# Designing a nanobody against a Tudor domain-containing protein

The target was a Tudor domain-containing protein from Plakobranchus ocellatus.

Target sequence: MDSLHSLKLSEKAPELGDLQPGQMLAVACEDAWYPALVETPSAGGQNVTVSFAQLGKGLGAFRWPDGKDVHPVSRRSILDADLEIEPRAGGRLWVVKNAKNIQEKFKNM

Starting nanobody, numbered sequentially along the chain: QVQLVESGGGSVQPGGSLRLSCVVSGYTSNIYGMGWFRQVPGKGLEWVSGINGVSNKPYYADSVKGRFTISQDNAKNTVYLQMNSLKPEDTAMYYCAASRRFQFDPDSMDYWGKGTQVTVSS

The predicted pose of the binder on its target:
Amino acid sequence: MDSLHSLKLSEKAPELGDLQPGQMLAVACEDAWYPALVETPSAGGQNVTVSFAQLGKGLGAFRWPDGKDVHPVSRRSILDADLEIEPRAGGRLWVVKNAKNIQEKFKNM
Amino acid sequence: QVQLVESGGGSVQPGGSLRLSCVVSGYTSNIYGMGWFRQVPGKGLEWVSGINGVSNKPYYADSVKGRFTISQDNAKNTVYLQMNSLKPEDTAMYYCAASRRFQFDPDSMDYWGKGTQVTVSS
Repeated sequence: MDSLHSLKLSEKAPELGDLQPGQMLAVACEDAWYPALVETPSAGGQNVTVSFAQLGKGLGAFRWPDGKDVHPVSRRSILDADLEIEPRAGGRLWVVKNAKNIQEKFKNM
Repeated sequence: QVQLVESGGGSVQPGGSLRLSCVVSGYTSNIYGMGWFRQVPGKGLEWVSGINGVSNKPYYADSVKGRFTISQDNAKNTVYLQMNSLKPEDTAMYYCAASRRFQFDPDSMDYWGKGTQVTVSS
């Protein structure tokens, strides 16, 4: 289903600086937070264009969809801009190593 | 479009070192993932190492962690694999591969090199 319909917004934009293509973010939506990849350079604007991951089984597990799921997201929805990820199953699946910390941030939004 | 050319393979004794190079040419602005894979005749491809082309963060299969180092030199459009403490089980054809996505799944890599042979024998 479309996981991008409703971003969850913090009251203030975090101080994230410039965001570069290929950088991994955690993005808050109303239902859950999602790993996302920065698609275009972003130099302090209000939005960042990202491609969303699909959630896997368990906290922090994810995979990439067959087709890119590209959307602008508000910087106010970014929980983390330096996701630590590790590949599993020979690179077919991924795990966010700091998922518990991100989950705590998400709960406190 | 995108071409990948590996070099640096050869024969060494166990415990030896080799450095593989992968020169990337063509239209590379949308390449986010680069990786090394290896194959022993009659077996499937095994992912060895990969690198995020933007963040420079390296990734390794468990079998090579601590012995192999992946790096890149953007000025030369080159990705390297430094292989230290080589073992006979590292003997394989080594392939460089690139993806327009950040992934290391061999079934989903977009571009492949022709390979370079690494042989480790006493």

Every structure here was generated by a model, and every binding effect was predicted from those structures rather than measured.

## Design 1: Phe104→Pro

Introducing Phe104→Pro in the nanobody's CDR3 brought a decline in predicted binding. Proline removes an aromatic ring and constrains the backbone, but neither this design nor the starting one could be placed reliably on the target, so no contact explained the decline.

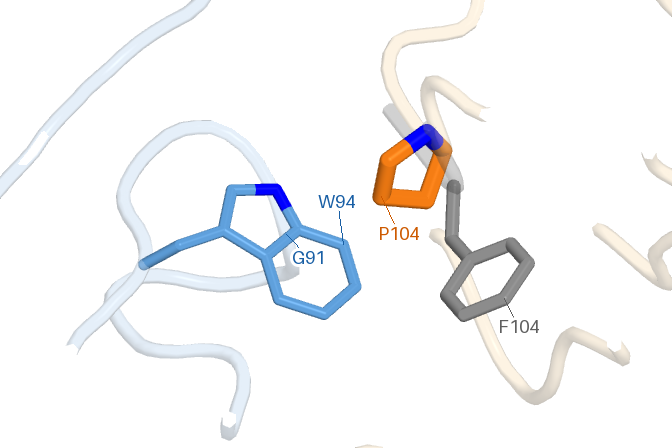
Phe104→Pro near the target's Gly91 and Trp94, with the old side chain in gray, the new one in orange and target residues in blue. Dashes in these pictures mark polar contacts in a single prediction; the text counts only contacts that most of the models share.

## Design 2: Val54→Phe

Next to the starting design, the Val54→Phe variant was predicted to bind about equally well. The new CDR2 ring rested against the target's Gln20 and Gln23, whereas the valine version had no dependable placement. Those contacts brought no clear advantage, and valine stayed.

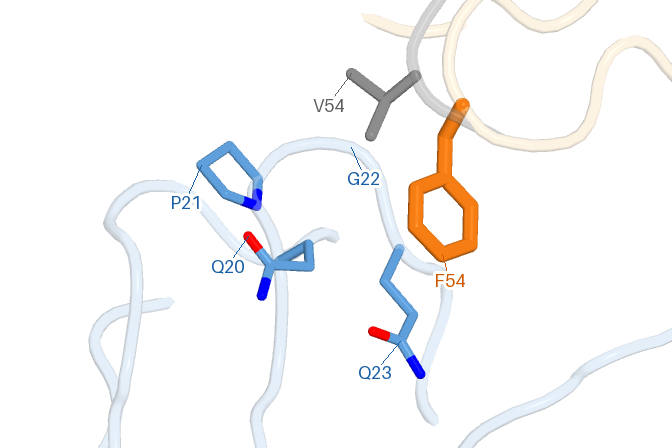
Val54→Phe with target residues Gln20 through Gln23.

## Design 3: Tyr59→His

Set against the starting design, the Tyr59→His variant bound more weakly in the model. Histidine put a smaller, more polar ring in CDR2, but with both complexes uncertain, the loss could not be traced to a contact.

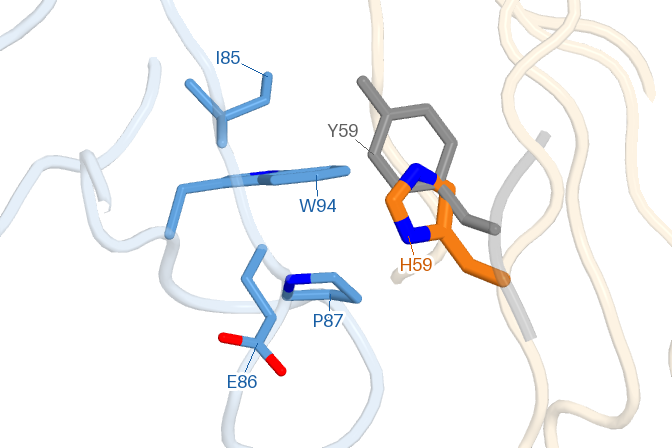
Tyr59→His with the target's Ile85, Glu86, Pro87 and Trp94.

## Design 4: Gln103→Thr

As a variant of the starting design, Gln103→Thr was a stronger predicted binder. The nanobody now settled into a defined position, with this CDR3 threonine just grazing the target's Trp64 and Trp94. Such light contact suggested that the short, branched side chain helped mainly by shaping the loop. This became the best design so far.

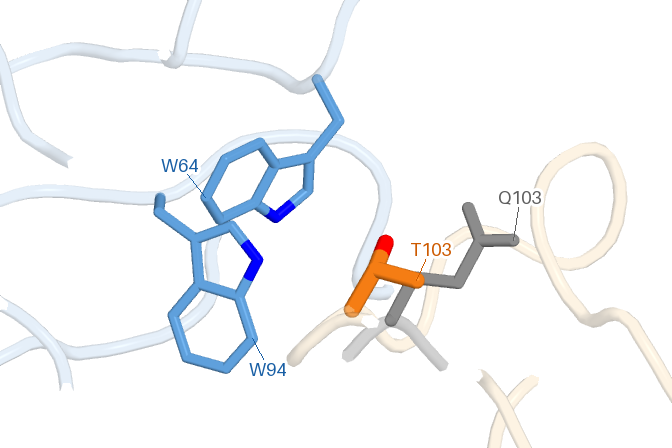
Gln103→Thr beside the target's Trp64 and Trp94.

## Design 5: Arg101→Leu

With Arg101→Leu, predicted affinity roughly held. The CDR3 arginine had lain against the target's Trp64 and Lys68 and hydrogen-bonded to the backbone of Pro65. Leucine kept the packing without the bond, suggesting that an aliphatic side chain could do much of the job. Arginine was retained.

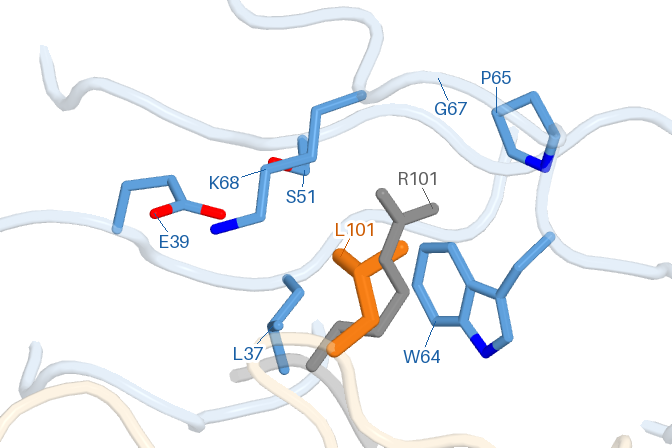
Arg101→Leu among target residues including Trp64, Pro65 and Lys68.

## Design 6: Tyr59→His

The computed affinity conferred by Tyr59→His, this time alongside Thr103, trailed that of the best design so far by a wide margin. Tyrosine had packed against the target's Pro87 and Trp94 and hydrogen-bonded to the backbone of Ile85. With histidine, the complex lost its defined arrangement, perhaps because the smaller ring could match neither tyrosine's reach nor its nonpolar surface.

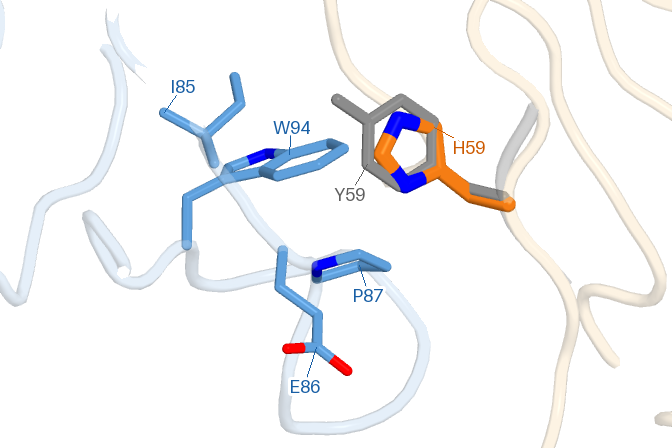
Tyr59→His near the target's Ile85, Pro87 and Trp94.

## Design 7: Asp107→Ser

Introducing Asp107→Ser in CDR3 lowered predicted binding. Aspartate had formed a salt bridge with the target's Arg92, which a neutral serine cannot do. The model no longer placed the nanobody with confidence, so that charge pair probably helped anchor it.

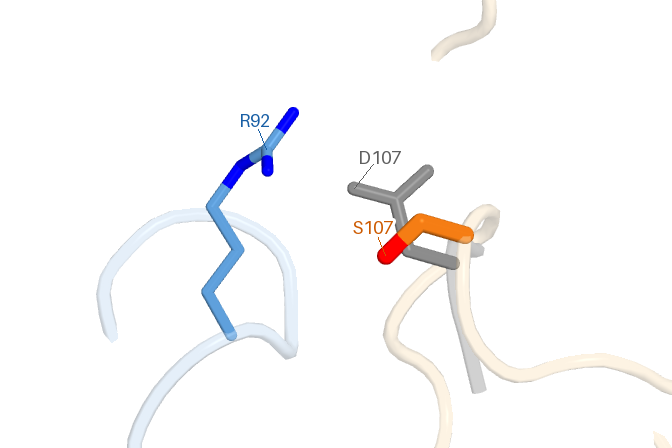
Asp107→Ser opposite the target's Arg92.

## Design 8: Arg101→Phe

Compared with the best design so far, the Arg101→Phe variant was expected to bind worse. Arginine's contacts with the target's Trp64, Pro65 and Lys68 gave way to an uncertain complex. Since leucine had been tolerated, the rigid, bulky ring was a likelier cause than the missing charge.

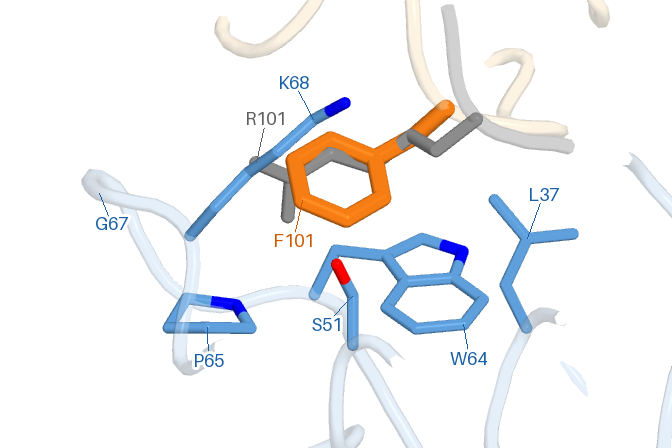
Arg101→Phe with target residues including Trp64, Pro65 and Lys68.

## Design 9: Tyr59→Met

Between Tyr59→Met and the best design so far, the variant was the weaker predicted binder, and its position on the target was unclear. Methionine is hydrophobic but lacks both a flat face for the target's Pro87 and Trp94 and a hydroxyl for the Ile85 backbone. Together with histidine, it suggested that this spot suited tyrosine's particular size and shape.

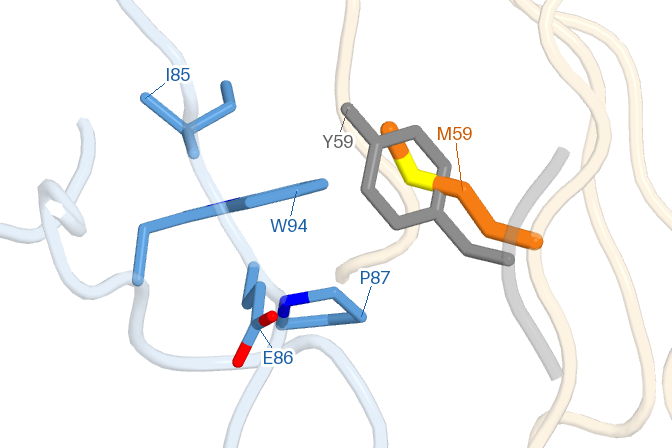
Tyr59→Met beside the target's Ile85, Pro87 and Trp94.

## Design 10: Phe102→Trp

As a variant of the best design so far, Phe102→Trp bound less well in the model. The CDR3 phenylalanine had packed against the target's Ile85 and Trp94, with its backbone hydrogen-bonded to Trp64. Tryptophan kept that bond and the Ile85 contact but traded Trp94 for Met24, while the nanobody's framework Trp47 lost touch with the target's Gly91. The larger ring may have nudged the partners out of alignment.

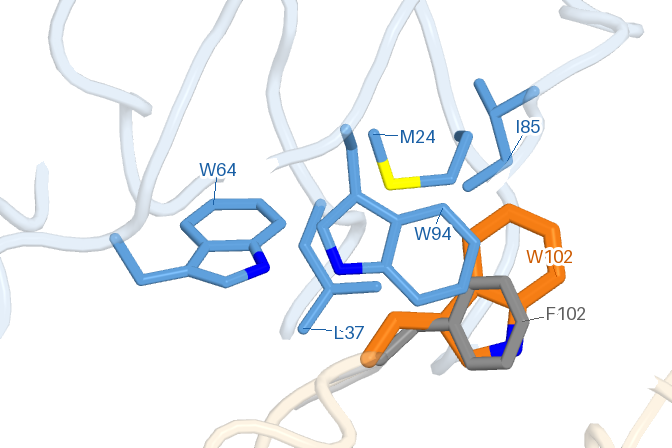
Phe102→Trp among the target's Met24, Leu37, Trp64, Ile85 and Trp94.

## Design 11: Phe102→Leu

As a result of Phe102→Leu, predicted affinity increased sharply. Leucine gave up phenylalanine's contact with the target's Ile85 and nestled against Met24, Leu37 and Trp94. Its backbone now hydrogen-bonded to Trp94 as well as Trp64.

A compact, branched side chain apparently fitted this hydrophobic patch better than either aromatic, letting the loop sit more snugly. The gain came even though the nanobody's Arg101 drew close to the target's Lys68, another positive charge. Leu102 joined Thr103 in the best design so far.

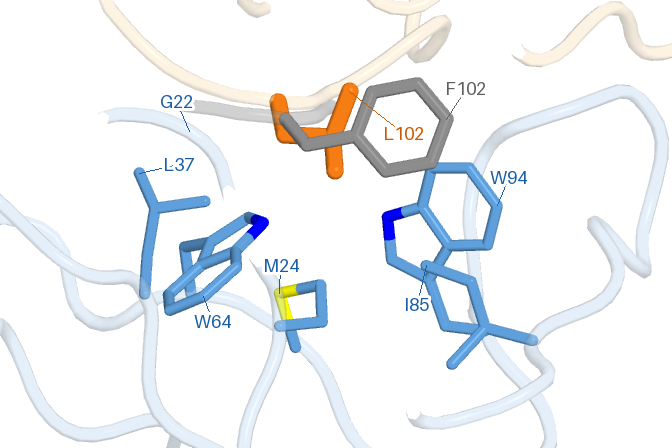
Phe102→Leu among target residues including Met24, Leu37, Trp64 and Trp94.

## Design 12: Val54→Thr

The modelled affinity conferred by Val54→Thr about equalled that of the best design so far. Valine had touched the target's Pro21 and Gly22. Threonine, similar in shape but carrying a hydroxyl, packed against Pro21 and hydrogen-bonded to its backbone. The close approach of the nanobody's Arg101 to the target's Lys68 also disappeared, yet there was no net benefit, and valine stayed.

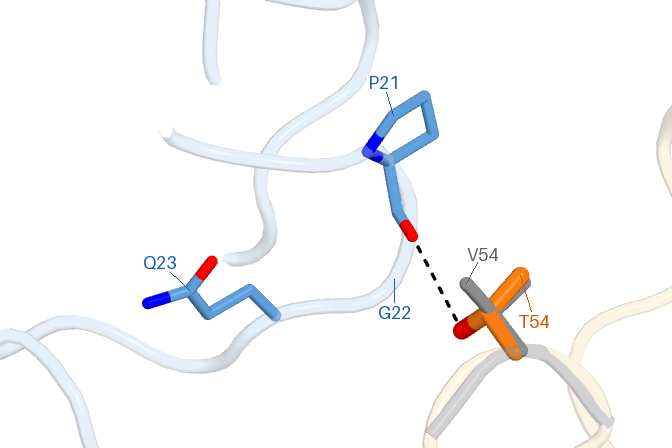
Val54→Thr beside the target's Pro21, Gly22 and Gln23.

## Design 13: Pro106→Val

Introducing Pro106→Val in CDR3 weakened predicted binding. Proline had rested against the target's Arg92, while valine made no lasting contact. The nanobody's Asp107 also lost its salt bridge to Arg92, and its Arg101 moved away from the target's Trp64 and Lys68. Proline's rigid ring had probably held the surrounding loop in position.

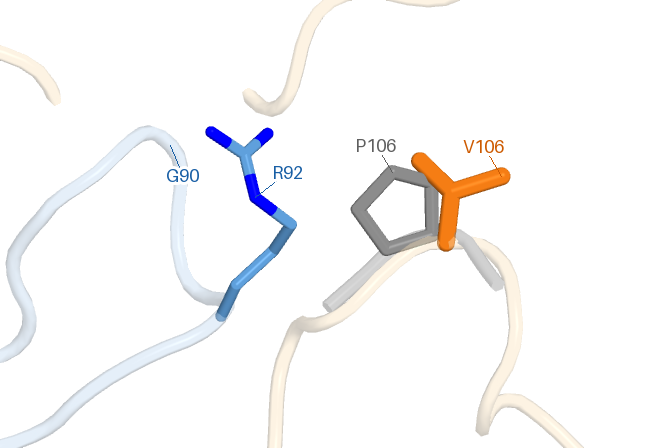
Pro106→Val near the target's Gly90 and Arg92.

## Design 14: Thr103→Val

Next to the best design so far, the Thr103→Val variant was predicted to bind far worse. Threonine had only brushed the target's Trp64, Gly91 and Trp94, whereas valine packed against Trp64. Elsewhere, the nanobody's Tyr32 and Arg100 gained hydrogen bonds to the target's Glu39 and Lys68, respectively.

However, three CDR3 contacts with the target vanished: Arg101 against Trp64, Phe104 against Pro87, and the backbone bond from Asp105 to Gly91. Valine swaps threonine's hydroxyl for a methyl, so the loop seemed to need a group that was both small and polar here.

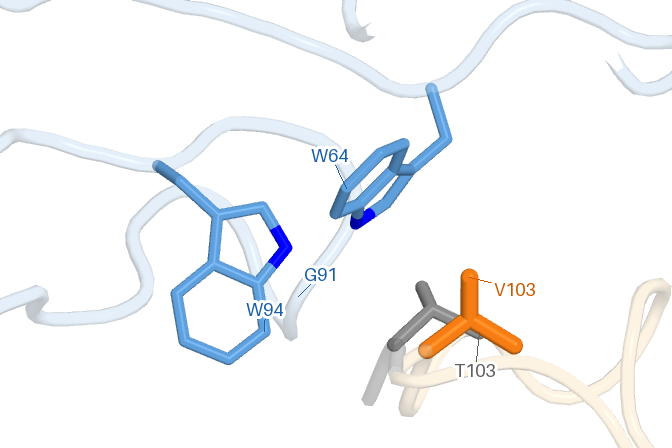
Thr103→Val with the target's Trp64, Gly91 and Trp94.

## Design 15: Asn52→Val

Set against the best design so far, the Asn52→Val variant bound much more weakly in the model. The CDR2 asparagine had hydrogen-bonded to the backbone of the target's Gly22. Valine's side chain cannot make that bond and leaned on Trp94 instead, while the nanobody's Val54 left the target's Pro21.

New contacts, from the nanobody's Tyr59 to the target's Ile85 and Glu86 and from Leu102 to Trp64, did not compensate. Asparagine had likely helped hold CDR2 against the target's Pro21–Gly22 segment.

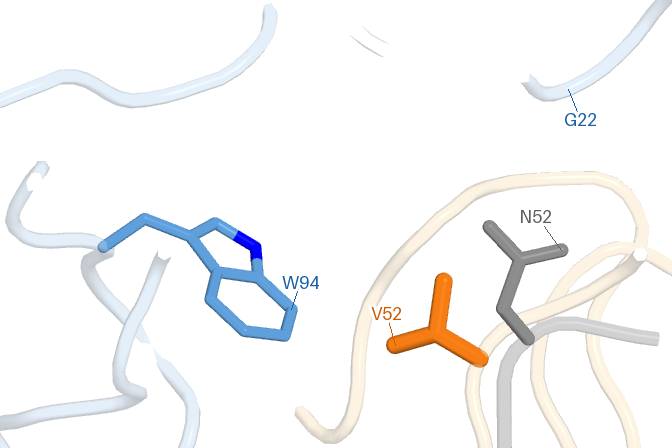
Asn52→Val with the target's Gly22 and Trp94.

## Design 16: Tyr32→Phe

As a variant of the best design so far, Tyr32→Phe was a stronger predicted binder. Both CDR1 rings packed against the target's Pro21, Gly22 and Leu37. Elsewhere, the backbone of the nanobody's Arg100 gained a hydrogen bond to the target's Lys68, and Phe104 lost contact with the target's Pro87.

Burying a hydroxyl without a partner is costly, so removing it may have suited this largely nonpolar spot, although the unchanged packing could not confirm that. Phe32 was carried forward.

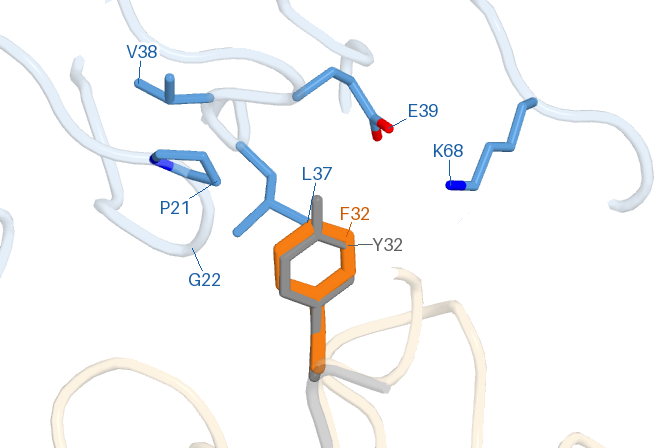
Tyr32→Phe among target residues including Pro21, Gly22 and Leu37.

## Design 17: Val54→Thr

With Val54→Thr, now alongside Phe32, predicted affinity again held. Valine's packing against the target's Pro21 gave way to a hydrogen bond with that residue's backbone. Meanwhile, the nanobody's Asn52 lost its bond to the target's Gly22, and Leu102 its contact with the target's Leu37. Gains and losses may have cancelled, and valine stayed.

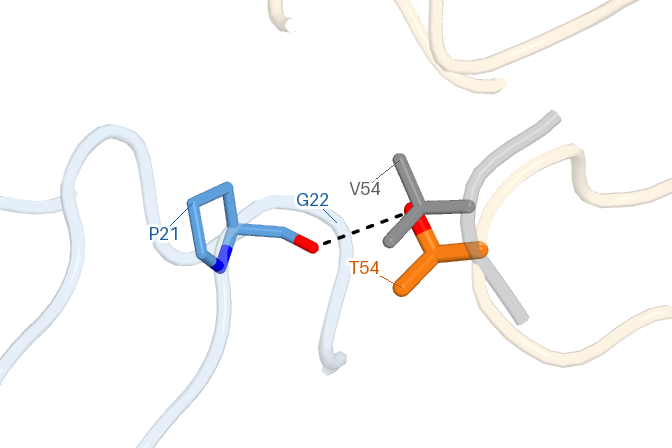
Val54→Thr next to the target's Pro21 and Gly22.

## The resulting nanobody

The best design overall was design 16, carrying Tyr32→Phe, Phe102→Leu and Gln103→Thr. It was predicted to bind far better than the starting nanobody, with a confidently modelled interface.

Its sequence: QVQLVESGGGSVQPGGSLRLSCVVSGYTSNIFGMGWFRQVPGKGLEWVSGINGVSNKPYYADSVKGRFTISQDNAKNTVYLQMNSLKPEDTAMYYCAASRRLTFDPDSMDYWGKGTQVTVSS

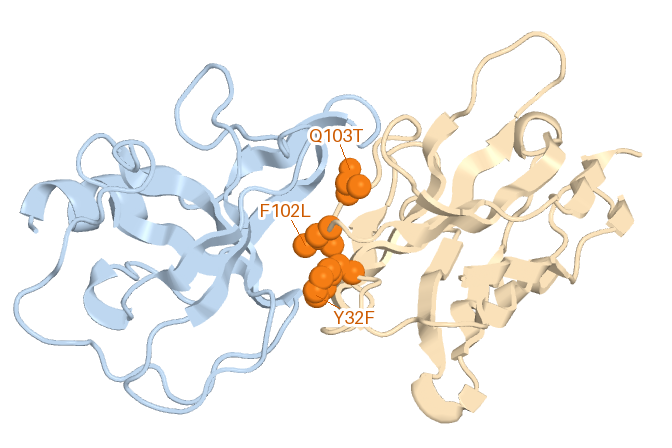
The whole final complex, with the target in pale blue, the nanobody in pale orange and side chains that differ from the start as orange spheres.

## What this target wants from a binder

The predictions favored a compact hydrophobic side chain at nanobody position 102, where leucine met the target's Met24, Leu37 and Trp94 and its backbone bonded to Trp64 and Trp94. Next door, position 103 did best with small, polar threonine. Position 101 accepted arginine or leucine against the target's Trp64 and Lys68.

Around the target's Arg92, the model favored keeping the nanobody's rigid Pro106 and acidic Asp107. The nanobody's Asp105 added a second salt bridge there, and its Trp47 packed against the target's Pro87, Gly90 and Gly91, though neither was varied.

Outside CDR3, the preferred nanobody residues were Phe32 against the target's Pro21, Gly22 and Leu37, Asn52 bonding to the Gly22 backbone, and Tyr59 against Pro87 and Trp94. Position 54 was permissive, with neither replacement changing predicted binding much.

The predictions argued against aromatic bulk at 101 and 102, valine at 52, 103 or 106, histidine or methionine at 59, proline at 104, and removing the charge at 107. A new contact alone was a poor guide, since the designs that fared best appeared to let the neighboring loop residues keep their hold as well.